# A nanobody against a response regulator receiver domain

The surface covered by this nanobody was a largely hydrophobic stretch of its target, a response regulator receiver domain-containing protein from Alphaproteobacteria. It included a short strand, a proline-rich loop, another loop ahead of the strand, and the helix near the end of the chain.

Target sequence: MDMCDLVEEAGFEAVLARDADHAIAILTGRLDITIVFTDIDMPGSMNGLKLAAAIRERWPPIEIIITTAGLAPDLSSLPARAIFLPKPLVPDDAIRTLQTLAP

Starting nanobody: QVQLVESGGGLVQPGGSLRLSCAASGSISGIILSGWYRQAPGEQRESVASMANSGNTYYADSVKGRFTISRDNAKNTVALQMNSLKPEDTAVYYCHAYVLEDRGASNYWGQGTQVTVSS

Predicted structure:
Amino acid sequence: MDMCDLVEEAGFEAVLARDADHAIAILTGRLDITIVFTDIDMPGSMNGLKLAAAIRERWPPIEIIITTAGLAPDLSSLPARAIFLPKPLVPDDAIRTLQTLAP
Amino acid sequence: QVQLVESGGGLVQPGGSLRLSCAASGSISGIILSGWYRQAPGEQRESVASMANSGNTYYADSVKGRFTISRDNAKNTVALQMNSLKPEDTAVYYCHAYVLEDRGASNYWGQGTQVTVSS
């Protein structure tokens, strides 16, 4: 089951961004995004931790899920209410997390 | 709520071995990640090893090849086998769990167990 299938199973519409700059452009142009799911290790001008901090500051209601294949980040330093999920994503963990963040 | 109880610390000579164990109880179904941190005097607490629900493991560079994290899902325990111990490994070792809550996630810590590596 891929990430789009997991998101839809949890009751959301998936919108894909190719990097942090594209994600910011989407968020600037849309008002209906409620959850951002981002990898720490992604290409572009900033990594996923910096993206998460920027999103929390600019769009406070948006909920944030952060993932990585490597060692977990400093979990105490994540933006408020952000949730970390390690890779590979366990479907039950991902679906439960999305559901707990649903409005 | 999750409760974590460590055991297995102690004093050992350089090159020796110790095995730390941590039992988890309470609302453990929400645990996403568990592992071990350590803190030496005057230093920040640092991650040593962690294990995800997938079974994947992660280690700090300073302990790779010497420490092994393992988990017994039936007993809800996680263990850290520490081999080839060095004086630099001297620290208080904390069991850690990262747990999904109703909104957000929380970090839970054990009380800590002292590991001292001294000649």

Residues are numbered sequentially along each chain, not by an antibody scheme. Every structure and binding effect described here was computed, and none was measured. Each mutant was made from the working design, the best one up to that point, and compared with it.

## The central strand and its flanking loops

The first mutant carried A105L in CDR3, where the alanine rested against target I83. It ranked far lower, and no reliable bound arrangement emerged. A leucine may have needed more room than this spot offered.

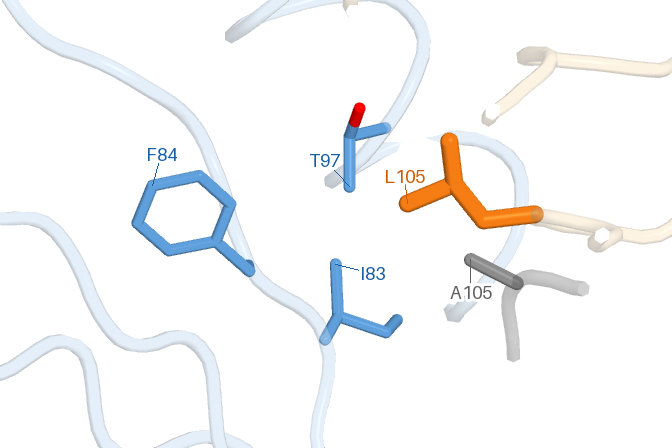
A105L beside target I83, F84 and T97, with the old side chain in gray, the new one in orange and target residues in blue. Each close-up shows one of several predicted models, with close polar atoms joined by dashes; some don't hold up in repeat predictions, and the text doesn't count them.

In CDR1, I32M replaced an isoleucine that lay against target L85 and P86. This was a much poorer predicted binder, with an uncertain placement on the target. Methionine is also hydrophobic, but its longer, flexible chain may have fitted less well than compact isoleucine.

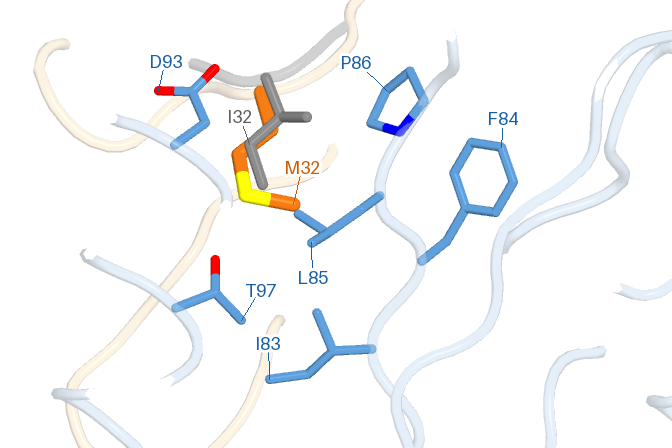
I32M with target L85, P86 and nearby residues.

S54A removed the hydroxyl from a CDR2 serine that touched target P88. The mutant scored below the working design and could not be positioned with confidence. That contact alone did not explain why so small a change mattered.

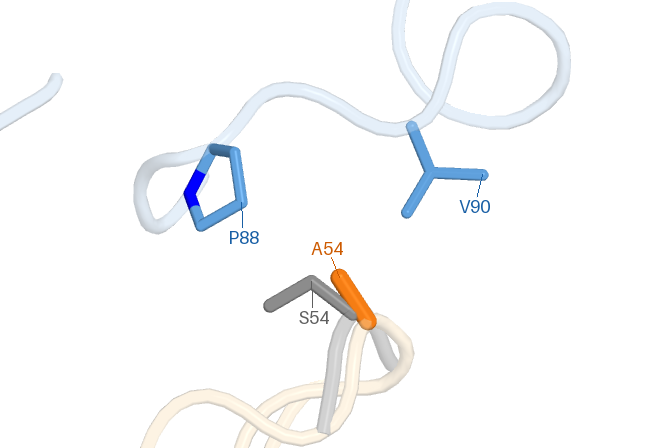
S54A near target P88 and V90.

Nanobody Y58, also in CDR2, covered target G70 and L71 and formed a hydrogen bond to the backbone of K87. With Y58D, the ranking hardly moved, and the substitution was not kept. The aspartate retained only the L71 contact, which suggested that the ring and its hydrogen bond contributed little net benefit.

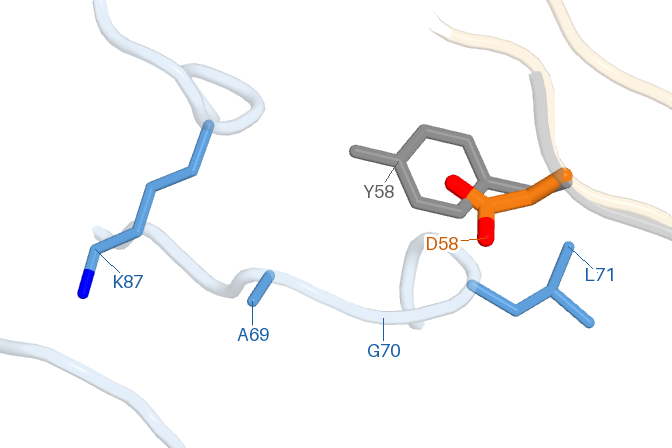
Y58D with target A69, G70, L71 and K87.

Y98L altered a CDR3 tyrosine that leaned on target L75 and F84 and was hydrogen-bonded to the F84 backbone. Predicted binding became much weaker, and the model gave no dependable complex. Leucine has neither the reach of the ring nor a hydroxyl, and either loss could have been responsible.

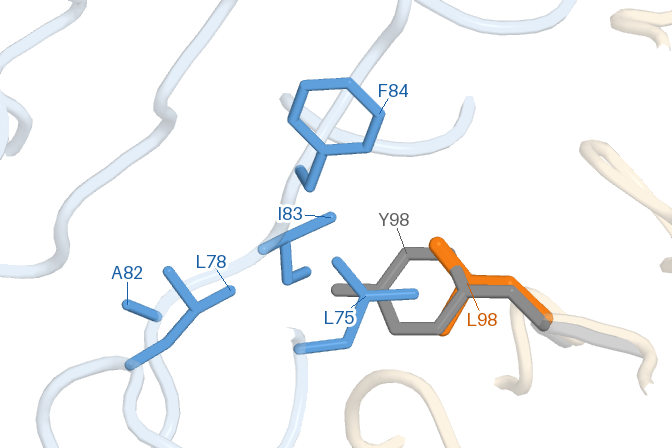
Y98L overlaid on the earlier design's pose, with target L75, F84 and their neighbours.

The next mutant combined I32F, H96Y and L100M. In the nanobody, I32 met target L85 and P86, H96 grazed target L75, and L100 sat against target I83, R96 and T97. The mutant ranked far lower and had no trustworthy binding geometry. Added bulk may have disturbed the fit, but no single substitution could be blamed. The starting sequence remained the working design.

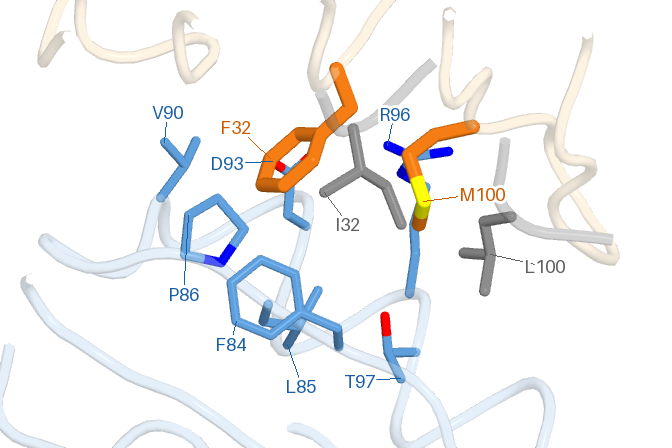
I32F and L100M overlaid on the earlier design's pose, with target L85, P86, R96 and T97 among the residues drawn.

## CDR3 along the strand

G104S added a small side chain to a CDR3 glycine that only brushed target R81 and I83. The modelled interface improved, and this mutant became the working design. The serine itself still just skimmed I83, while the larger changes lay elsewhere. Nanobody R103 gained hydrogen bonds to the backbone of target T100 and L101, and framework S47 met target L71. Nanobody I32, S54 and L100 lost their contacts with target L85, P88 and T97, respectively. Serine allows fewer backbone conformations than glycine, so it may have helped by reshaping or steadying the loop.

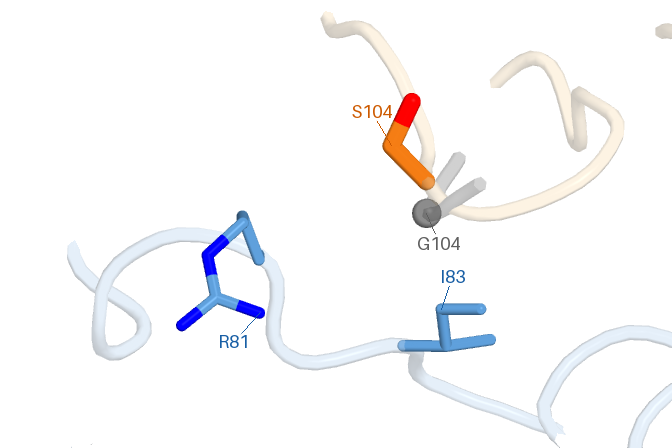
G104S next to target R81 and I83.

Y98L was then tried on this new background, where the tyrosine still touched target L75 and F84 and bonded to the F84 backbone. Again it scored far below the working design, with no convincing docked structure. The repeat suggested that the need for tyrosine was not a quirk of the starting sequence.

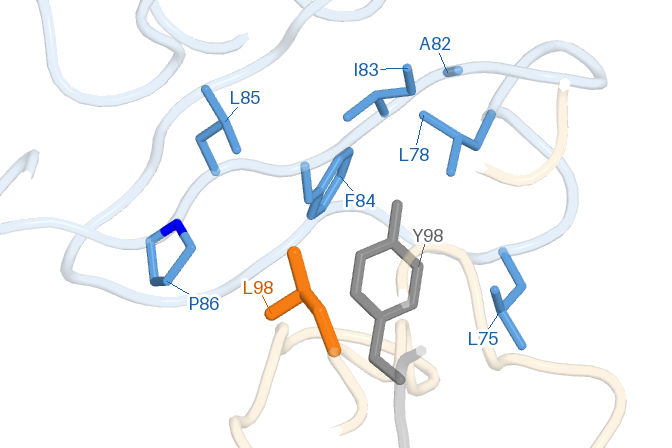
Y98L with target L75 and the stretch from A82 to P86.

## Toward the terminal helix and the flanking loops

N53R lengthened a CDR2 side chain and gave it a positive charge. The asparagine had formed a hydrogen bond to target D93 in the starting complex, but by now had no consistent partner. The mutant was predicted to bind more tightly and was carried forward. Its arginine made a salt bridge with D93, probably because it had both the reach and the complementary charge. Nanobody L33 also met target F84 and nanobody Y58 met target A69, while nanobody R103 lost its bond to target L101.

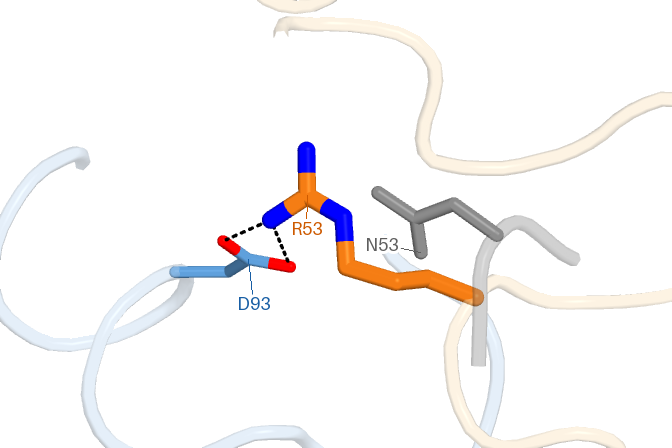
N53R and target D93.

S50T, Y58M and D102Y came together. In CDR2, S50 had only a glancing contact with target L71, while Y58 covered target A69, G70 and L71 and bonded to the K87 backbone. In CDR3, D102 formed a salt bridge with target R96. The combination was a better predicted binder, and all three substitutions entered the working design.

Nanobody T50 now pressed against target L71, and M58 kept G70 and L71 but gave up A69 and the hydrogen bond. Nanobody Y102 lay against target T100 in place of the old salt bridge. Elsewhere, nanobody S47 and N56 gained hydrogen bonds to the backbone of target A72 and K87, and nanobody S54 returned to target P88. Framework Y37 and R45 lost contacts with target D74, L75 and S76. Better nonpolar packing may have outweighed the lost polar contacts, though the gain could not be assigned to any one substitution.

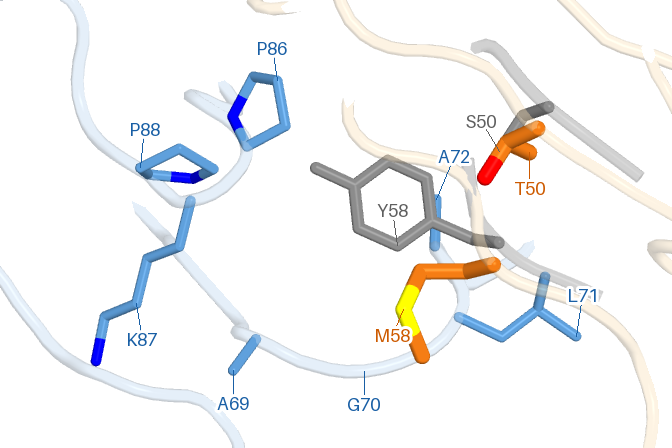
Y58M and S50T with target G70, L71, K87 and surrounding residues.

## CDR3 across the strand and helices

Nanobody L100 had by this stage settled against target L85 and D93. Its isomer, introduced by L100I, ranked lower. The isoleucine touched target I83 instead, and nanobody S47 lost its bond to target A72. Isoleucine branches closer to the backbone than leucine, which may have kept it from filling the same space.

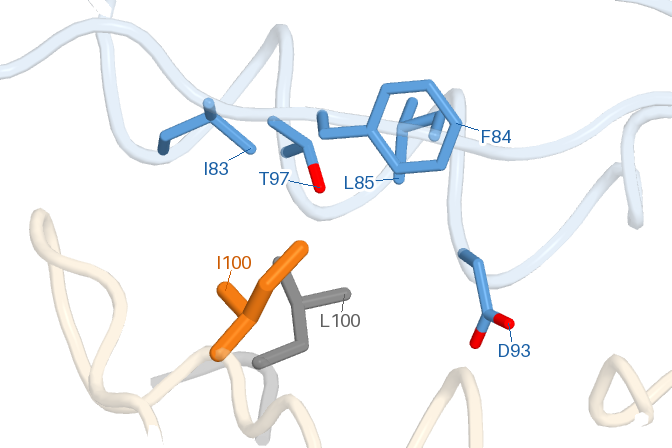
L100I among target I83, F84, L85, D93 and T97.

Y98F removed just the hydroxyl from the nanobody tyrosine that contacted target L75 and F84 and bonded to the F84 backbone. The modelled interface deteriorated sharply, leaving the binding mode unresolved. Since the ring was still present, the hydroxyl seemed to be critical, most likely through that hydrogen bond. Leucine lacked it too, so this reading also fitted both Y98L mutants.

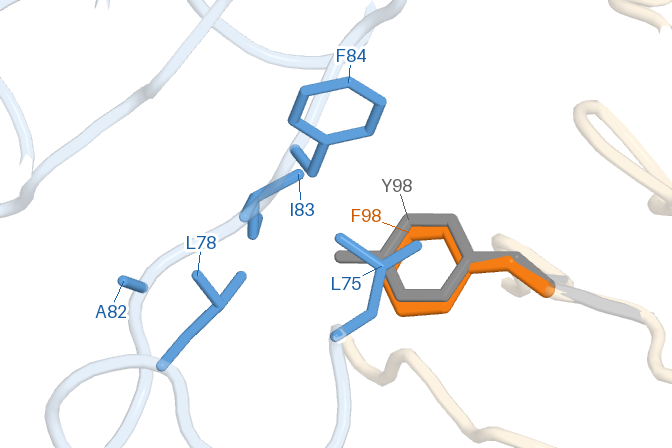
Y98F overlaid on the earlier design's pose, near target L75, I83 and F84.

Further along CDR3, N107K replaced an asparagine that rested on target L75. The mutant was predicted to bind far more weakly, and its position on the target was unclear. A long, charged side chain may have been hard to accommodate beside that hydrophobic leucine.

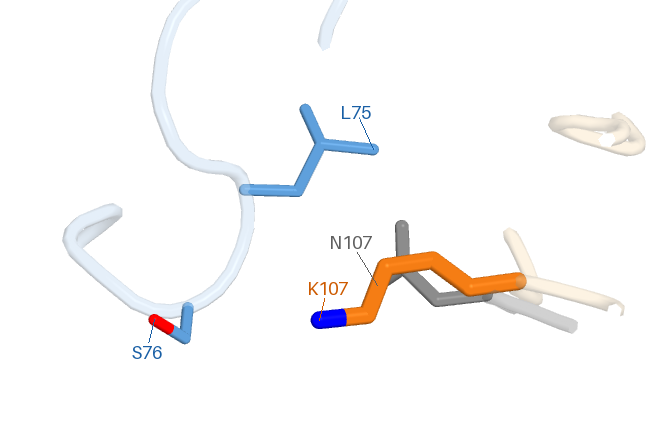
N107K beside target L75 and S76.

L100V shortened the nanobody leucine that touched target L85 and D93. It scored below the working design. Like isoleucine, valine contacted target I83 instead, supporting the idea that early branching suited this position poorly. Nanobody I32 regained target L85, but nanobody S54 lost target P88, and nanobody R53 came close to the like charge of target R96.

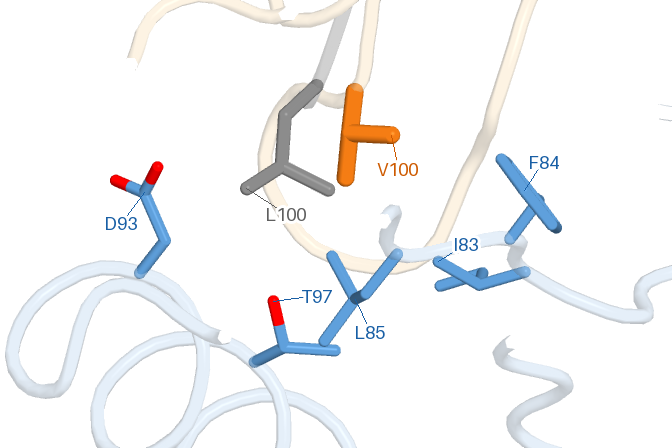
L100V with target I83, L85, D93 and neighbouring residues.

A105F put an aromatic ring on the CDR3 alanine, which now made only marginal contact with target I83. The result was a poorer predicted binder. The ring did reach target I83 and T97, but nanobody L100 shifted from target L85 and D93 to R96, and nanobody Y102 lost target T100. Together with A105L, this suggested that bulk here disrupted the surrounding fit, even when it made contacts of its own.

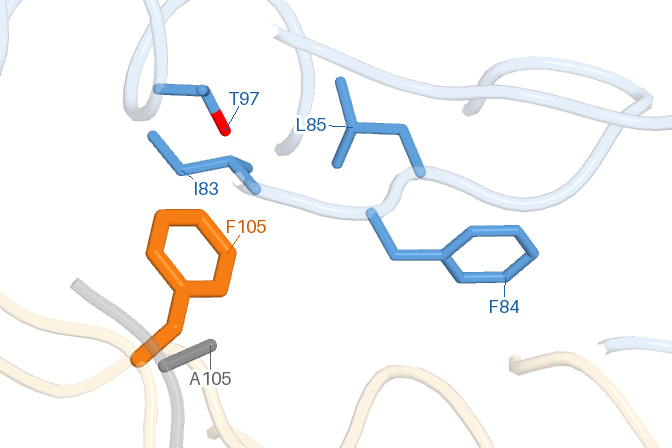
A105F facing target I83, F84, L85 and T97.

## CDR2 at the proline-rich loop

S54A was revisited, with the nanobody serine once more touching target P88. This time the mutant ranked about level with the working design, which stayed unchanged. The alanine had no lasting contact, while nanobody Y37, H96 and N107 gained contacts with target D74, L75 and S76, respectively. The earlier cost of this substitution apparently depended on the rest of the sequence.

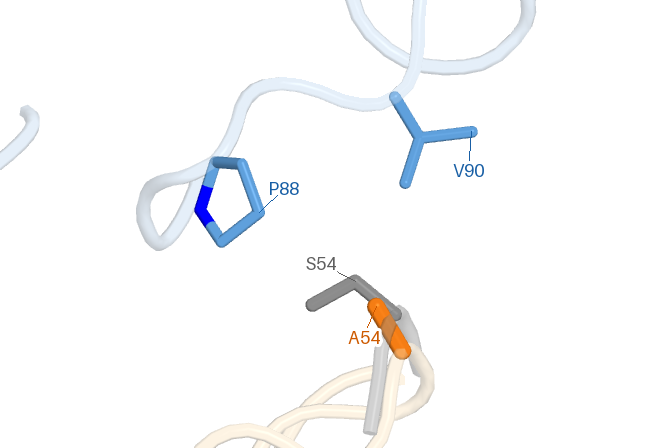
S54A alongside target P88 and V90.

A52P changed a CDR2 alanine that sat against target P86. The mutant ranked higher and became the working design. The proline kept the P86 contact, and nanobody Y37, T50 and N107 gained contacts with target D74, A72 and S76, respectively. Nanobody S54 and N56 left target P88, and N56 lost its bond to target K87. Proline restricts the backbone, so it may have held CDR2 in a shape that seated the rest of the nanobody better.

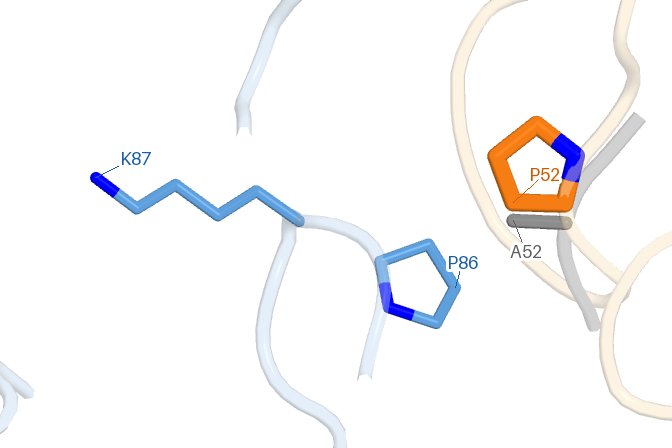
A52P with target P86 and K87.

## The interface as a whole

The best design overall carried S50T, A52P, N53R, Y58M, D102Y and G104S. It ranked far above the starting nanobody, and its interface was predicted with confidence.

Final nanobody: QVQLVESGGGLVQPGGSLRLSCAASGSISGIILSGWYRQAPGEQRESVATMPRSGNTMYADSVKGRFTISRDNAKNTVALQMNSLKPEDTAVYYCHAYVLEYRSASNYWGQGTQVTVSS

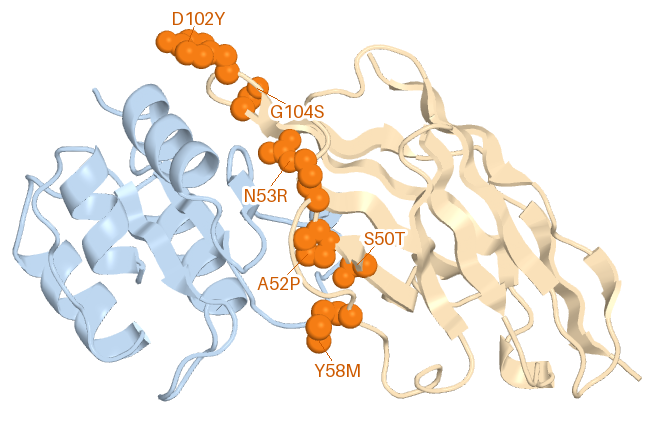
The final complex, with the target in pale blue, the nanobody in pale orange and side chains that differ from the start as orange spheres.

Against this target, the predictions favored above all a tyrosine at nanobody position 98, lying on target L75 and F84 and bonded to the F84 backbone. They also favored leucine at nanobody position 100 against target L85 and D93, arginine at 53 to pair with target D93, proline at 52 against target P86, and serine at 104.

Nanobody T50 and M58 at target L71, and nanobody Y102 at target T100, were favored as a set, although position 58 had also tolerated aspartate. Framework Y37, R45, S47 and W109 completed the modelled interface along target L71 to S76, including a salt bridge from R45 to target D74, but were never varied.

In the nanobody, the predictions argued against leucine or phenylalanine at 98, isoleucine or valine at 100, bulky side chains at 105, lysine at 107 and methionine at 32. Matching side-chain shape and charge to the local surface appeared to matter more than adding hydrophobic bulk.